The starting design is a 126-residue nanobody, modelled with all three CDR loops against its target, a thioredoxin family protein from Bacillales.

Target sequence: MGSAKSSASSLISLDSQKFEKYIKEKENIWVYIGRPTCDECDRFSPVLKEVLKENNKQIYYYNTDKARKENEQEMVNQLNKLGVKTVPTMINFKNGKVINTVVGYQDKVSLEKLLKD

Starting design: DVQLVESGGGLVQAGGSLRVSCAASGRTSSIYAIGWFRQAPGKEREFVAAIIWIGDDTYYADSVKGRFTISRDSAKNTVYLQMNSLKPEDTAVYYCAAISTNQIGLPSDEKYYNYWGQGTQVTVSS

All structures here are predicted, and the binding outcomes are computed from them rather than measured. Numbering is sequential along each chain, without an antibody scheme, and residues belong to the binder unless marked as the target's.

In CDR1, Y32 rests on target R35 and T37 and hydrogen-bonds to target R68. In CDR2, I52 lies against target R68, I54 touches target T37, and D57 forms salt bridges with target R68 and K69. CDR3 makes backbone hydrogen bonds from T101 and Q103 to target R35, from N102 to target V87, and from I104 to target K85. I104 also packs among nonpolar side chains, while L106 leans on a target helix.

## Design 1

Problem: Is Y32K a predicted upgrade over the starting design?

Solution: No, it is a predicted downgrade, and Y32 stays. The tyrosine ring packs against target R35 and T37, whereas the lysine variant cannot be placed reliably. Losing the ring and bringing a positive charge near target R35 and R68 may both contribute.

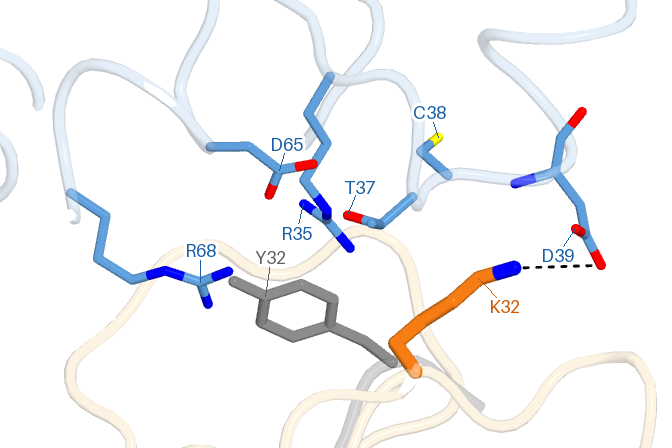
Y32K near target R35, T37 and R68, with the old side chain gray, the new one orange and target residues blue. The close-ups each come from a single predicted structure, whose polar contacts are dashed; the description keeps to bonds found in a majority of the models.

## Design 2

Problem: Assess whether I52Y damages predicted binding.

Solution: It doesn't; predicted binding improves greatly, and I52Y is kept. Tyrosine preserves the packing on target R68 and adds a hydrogen bond to target E72, probably because it offers both a flat ring and a far-reaching hydroxyl. Elsewhere, N102 gains packing on target T86 and V87, while Y59 loses a hydrogen bond to target R68.

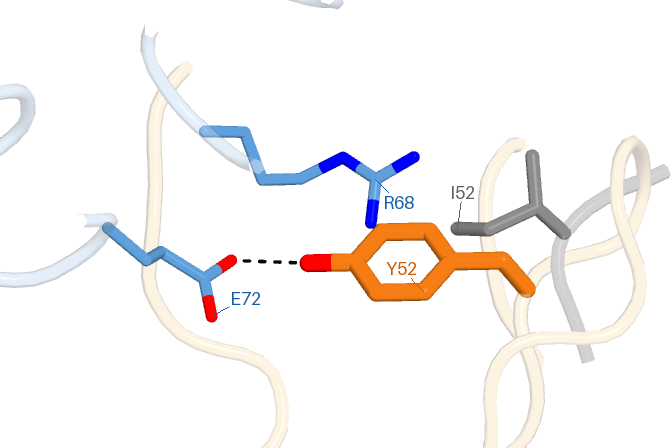
I52Y beside target R68 and E72.

## Design 3

Problem: Is the N102I variant's modelled binding stronger or weaker than that of the best design so far?

Solution: Much weaker in the model, so N102 stays. This CDR3 asparagine touches target T86 and V87 and pairs its backbone with the latter's. With isoleucine, no dependable binding arrangement emerges. A side chain that branches close to the backbone may crowd that pairing.

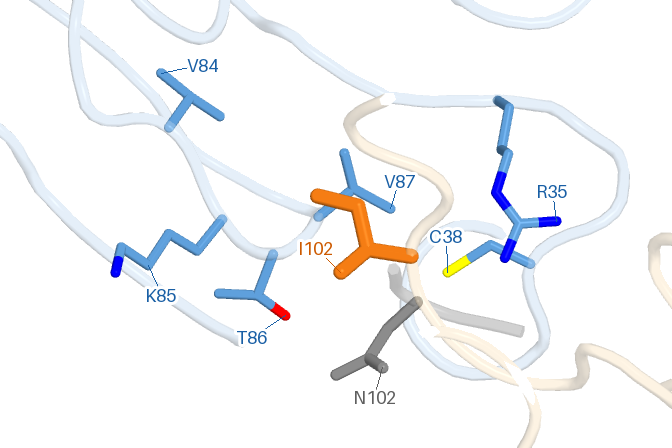
N102I near target T86 and V87.

## Design 4

Problem: Is L106Q predicted to outperform the best design so far?

Solution: No, it is predicted to underperform, and L106 stays. Leucine covers target E72, Q73 and V76. Glutamine hydrogen-bonds to target Q73 but packs only on target V76. N102 also loses its packing, and Y112 a hydrogen bond to target N80. One new polar contact apparently cannot replace broad coverage of the helix.

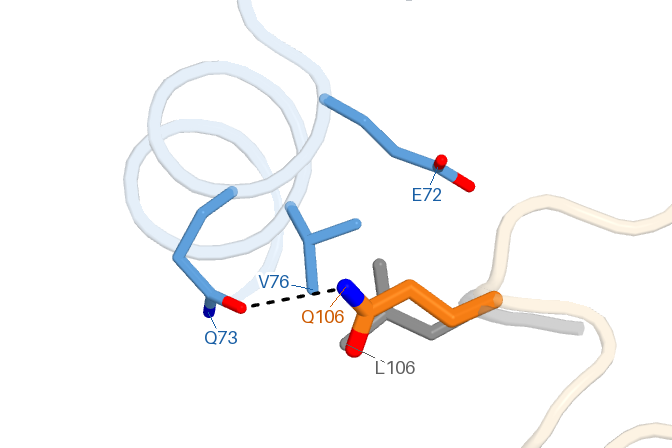
L106Q beside target E72, Q73 and V76.

## Design 5

Problem: Would Y32E + T101S help or hurt the predicted interaction?

Solution: The pair is predicted to hurt and is dropped. E32 forms a salt bridge with target R35, but gives up tyrosine's packing there and its hydrogen bond to target R68. S101 retains the backbone bond to target R35, and Y112 loses its bond to target N80. This design alone cannot separate the two substitutions.

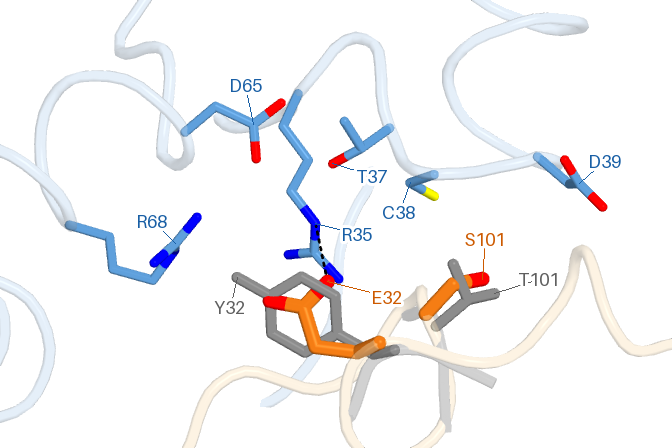
Y32E + T101S near target R35, D39 and R68.

## Design 6

Problem: Does T101S alone disrupt the modelled association?

Solution: No, it promotes the modelled association and is kept. Serine holds the backbone bond to target R35 and adds a hydrogen bond to target D39, perhaps because its hydroxyl turns more freely without threonine's methyl group. This points to Y32E as the liability in the previous pair.

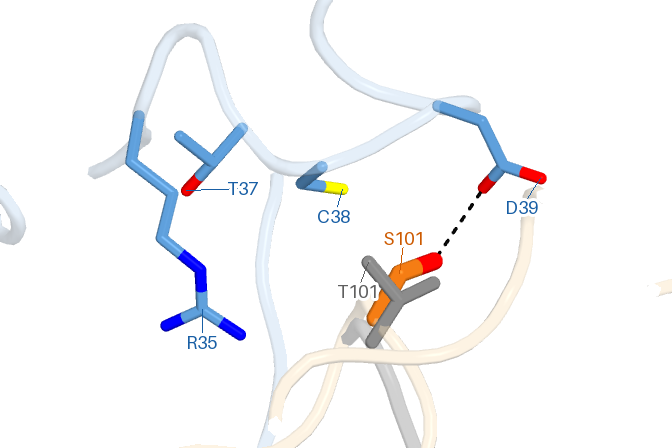
T101S near target R35 and D39.

## Design 7

Problem: Is Y52L + I54P a predicted upgrade over the best design so far?

Solution: No, it is a predicted downgrade, and neither substitution is kept. In CDR2, L52 still touches target R68 and P54 still touches target T37, but leucine cannot make tyrosine's hydrogen bond to target E72. Y59 gains packing on that glutamate, while N102 loses packing on target V87. The missing hydroxyl is a plausible cause, though proline may also strain the loop.

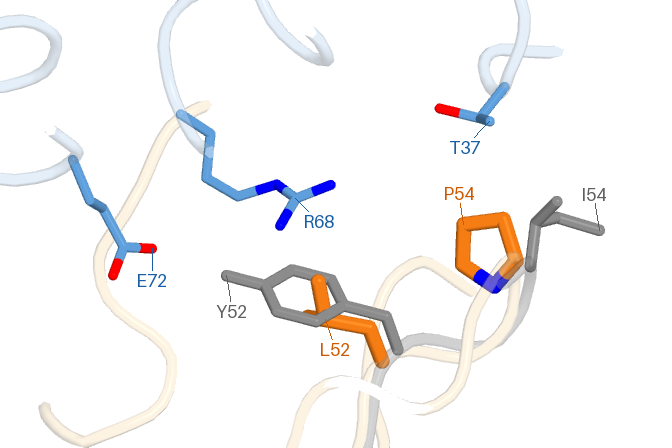
Y52L + I54P beside target T37, R68 and E72.

## Design 8

Problem: Assess whether R27Q damages computed binding.

Solution: It doesn't; computed binding is stable, and R27 stays. Neither arginine nor glutamine makes a lasting target contact from this CDR1 position, which probably explains why removing the charge matters so little.

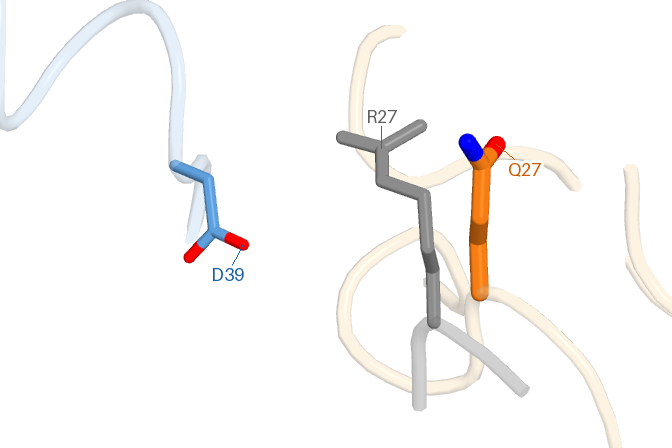
R27Q shown with target D39.

## Design 9

Problem: Pick the word for predicted binding with G55D + I99V: stronger or weaker?

Solution: Stronger in the prediction, and both are kept. Where glycine has no lasting contact, D55 forms salt bridges with target R68 and K69, joining D57 at this basic patch. Position 99 in CDR3 has no steady partner before or after. Nearby, Y32 gains a hydrogen bond to target D65, Y52 packs on target E72, and S101 bonds to the backbone of target D39. Charge pairing is a plausible explanation, but neither substitution is tested alone.

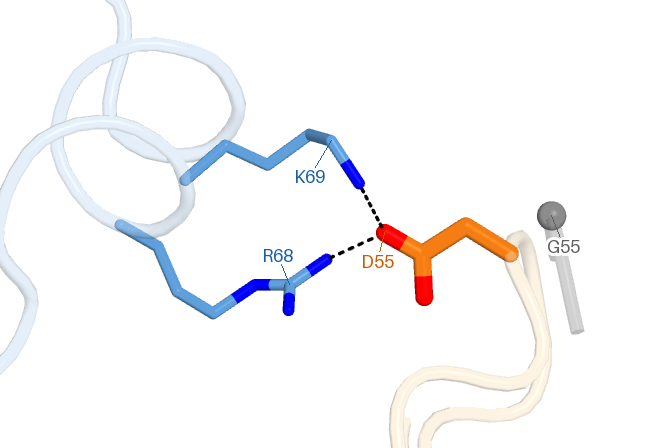
G55D beside target R68 and K69.

## Design 10

Problem: Is Y52E predicted to outperform the best design so far?

Solution: No, it is predicted to fall far short, and Y52 stays. Tyrosine packs across target R68 and E72 and hydrogen-bonds to the latter, while the glutamate variant has no trustworthy placement. It lacks the ring and may be repelled by target E72, so an acid does not suit every position near the basic patch.

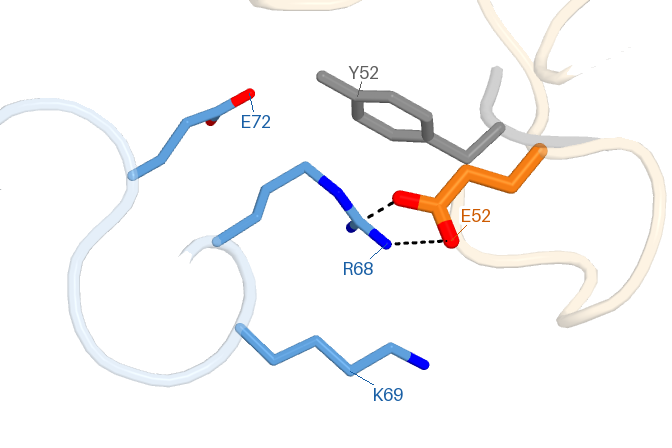
Y52E near target R68, K69 and E72.

## Design 11

Problem: Would G105R help or hurt the modelled interaction?

Solution: Neither, really; modelled binding is about equal, and G105 stays. Both residues only graze target E72 and V76 from CDR3. N102 gains a hydrogen bond to the backbone of target V87, and I104 gains packing on target V84. However, D55 and D57 lose their salt bridges to target K69, and S101 its bond to target D39. These changes may cancel.

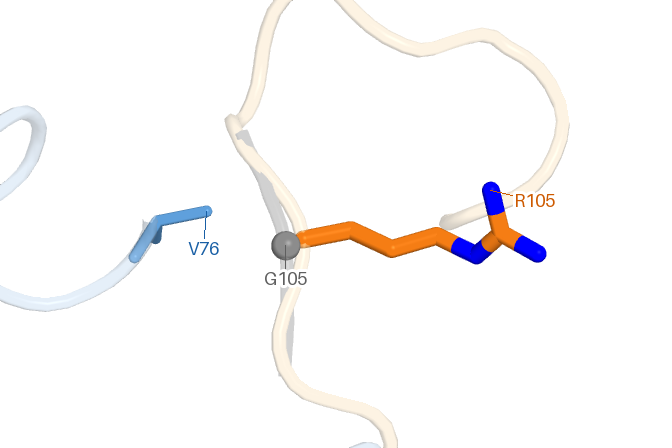
G105R near target V76.

## Design 12

Problem: Does Y52I disrupt the predicted association?

Solution: Yes, the predicted association is severely disrupted, and Y52 stays. Restoring isoleucine preserves packing on target R68 but removes this position's packing and hydrogen bond with target E72. Y59 picks up packing there, and L106 loses contact with target Q73. Even with the later substitutions in place, tyrosine's reach appears important.

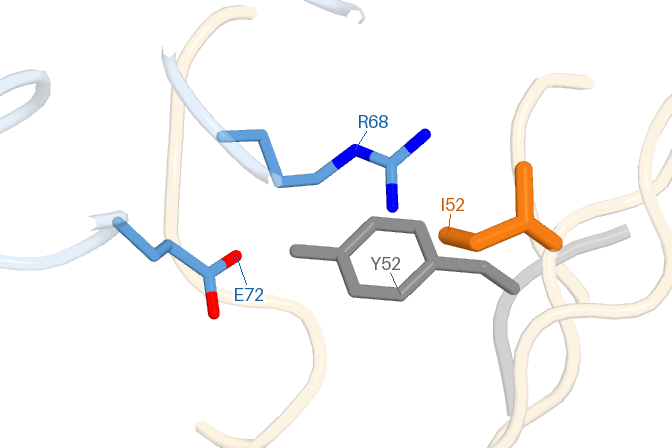
Y52I beside target R68 and E72.

## Design 13

Problem: Is I54T a predicted upgrade over the best design so far?

Solution: No, it is predicted to be a sideways move, and I54 stays. Both side chains rest on target T37. Threonine branches as isoleucine does, which seems enough for this CDR2 contact despite its smaller size and greater polarity.

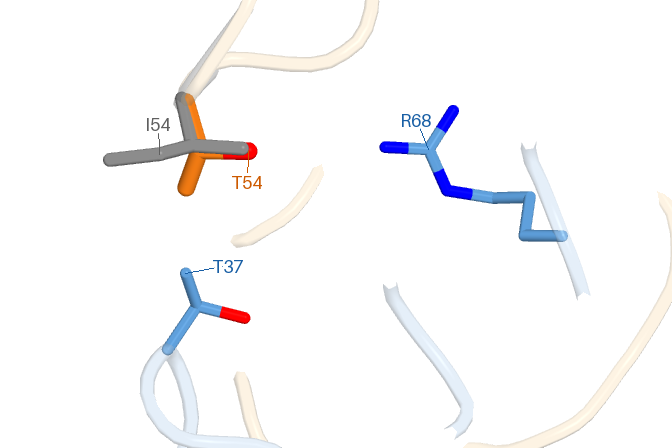
I54T near target T37 and R68.

## Design 14

Problem: Assess whether G105L damages computed binding.

Solution: It does; computed binding suffers greatly, and G105 stays. Leucine, like glycine, only brushes target E72 and V76. Y32 and S101 lose their hydrogen bonds to target D65 and D39 respectively, and I104 loses packing on target T64, although Y112 gains a bond to target N80. The loop may shift, but arginine is tolerated here, so neither size nor the local contacts explain the drop.

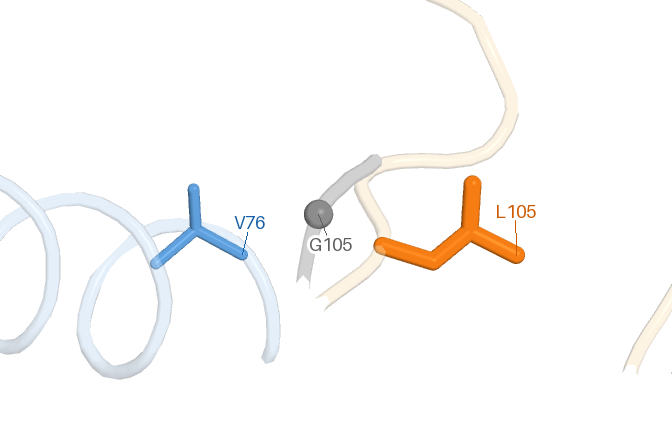
G105L near target V76.

## Design 15

Problem: Pick the word for the S29R variant's predicted binding: stronger or weaker?

Solution: Neither; predicted binding is about equal, and S29 stays. Both residues merely skim target D39 from CDR1. Arginine could in principle pair with that aspartate, but no salt bridge appears in the model.

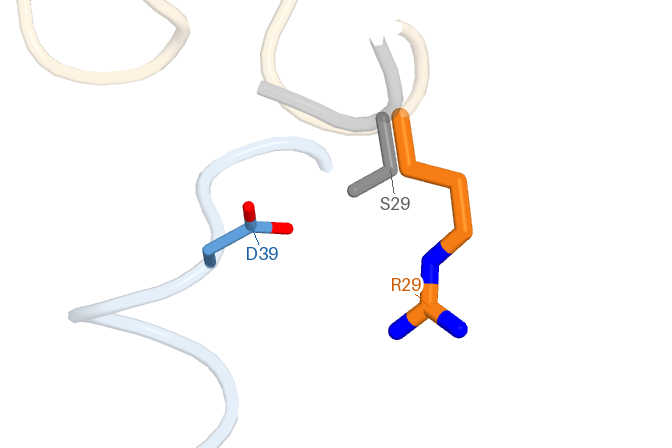
S29R near target D39.

## Design 16

Problem: Is Y32W + S101R expected to outperform the best design so far?

Solution: No, it is expected to underperform, and the pair is dropped. Tryptophan maintains packing on target R35 and T37 but loses tyrosine's hydrogen bonds to target D65 and R68. R101 keeps the backbone bond to target R35, while its other bond moves from the backbone of target D39 to that of target T37. Either substitution, or both, could be responsible.

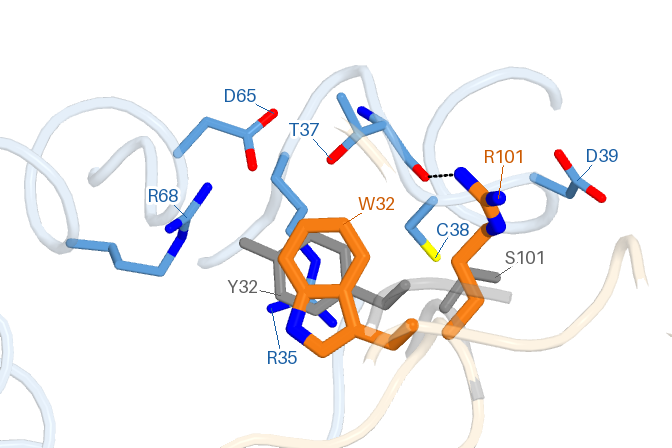
Y32W + S101R near target R35, T37, D39, D65 and R68.

## Design 17

Problem: Would I104K help or hurt the predicted interaction?

Solution: It is predicted to hurt badly, and I104 stays. This CDR3 isoleucine nestles among target T64, L79, K85, T86 and V87, with its backbone bonded to that of target K85. The lysine variant cannot be positioned with confidence. Burying a charge in this largely nonpolar pocket is the likely cost.

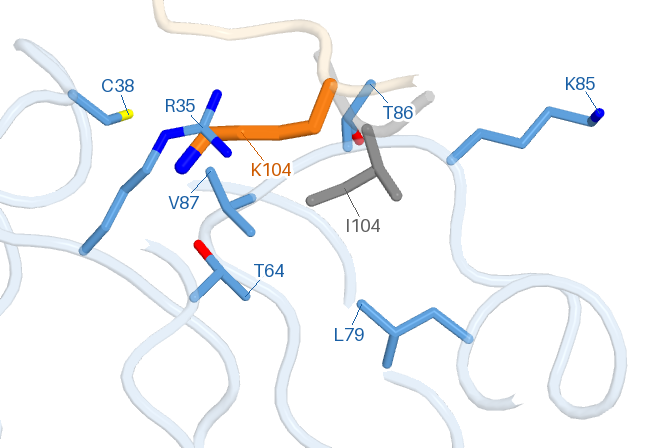
I104K, laid onto the earlier design's pose, among target T64, L79, K85, T86 and V87.

## Design 18

Problem: Does N102G disrupt the modelled association?

Solution: No, the modelled association is essentially unaffected, and N102 stays. Glycine gives up the packing on target T86 and V87 but preserves the backbone pairing with target V87. Together with N102I, this suggests that leaving room for the backbone bond matters more than side-chain packing.

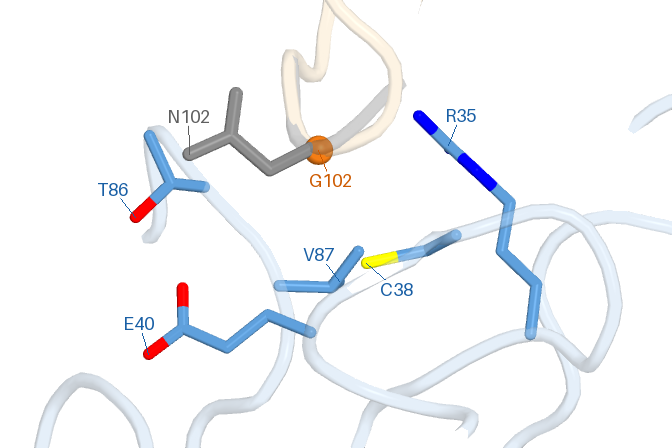
N102G near target T86 and V87.

## The final design

The best design overall carries I52Y + G55D + I99V + T101S. It is predicted to bind far better than the starting design, and its interface is modelled with confidence.

Final sequence: DVQLVESGGGLVQAGGSLRVSCAASGRTSSIYAIGWFRQAPGKEREFVAAIYWIDDDTYYADSVKGRFTISRDSAKNTVYLQMNSLKPEDTAVYYCAAVSSNQIGLPSDEKYYNYWGQGTQVTVSS

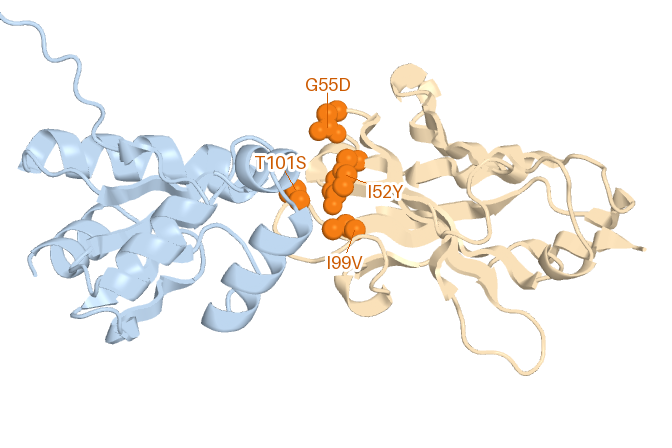
The whole final complex, with the target pale blue, the binder pale orange and side chains that differ from the start as orange spheres.

## What this target wants

The predictions favor a CDR3 whose backbone, from positions 101 to 104, hydrogen-bonds to target R35, V87 and K85. Nonpolar side chains support it, with I104 in the pocket by target L79 and V87, and L106 on the helix at target V76. Position 101 does best with a small hydroxyl-bearing serine near target D39, while position 102 accepts asparagine or glycine.

Around target R68, the predictions favor tyrosines that both pack and hydrogen-bond, with Y32 reaching target D65 and Y52 reaching target E72. The acidic D55 and D57 complement target R68 and K69, although the gain with D55 is seen only alongside V99.

The predictions argue against a charge at 32, an aliphatic or acidic residue at 52, isoleucine at 102, lysine at 104, leucine at 105 and glutamine at 106. Positions 27, 29 and 54 tolerate the single substitutions tried, with no predicted gain.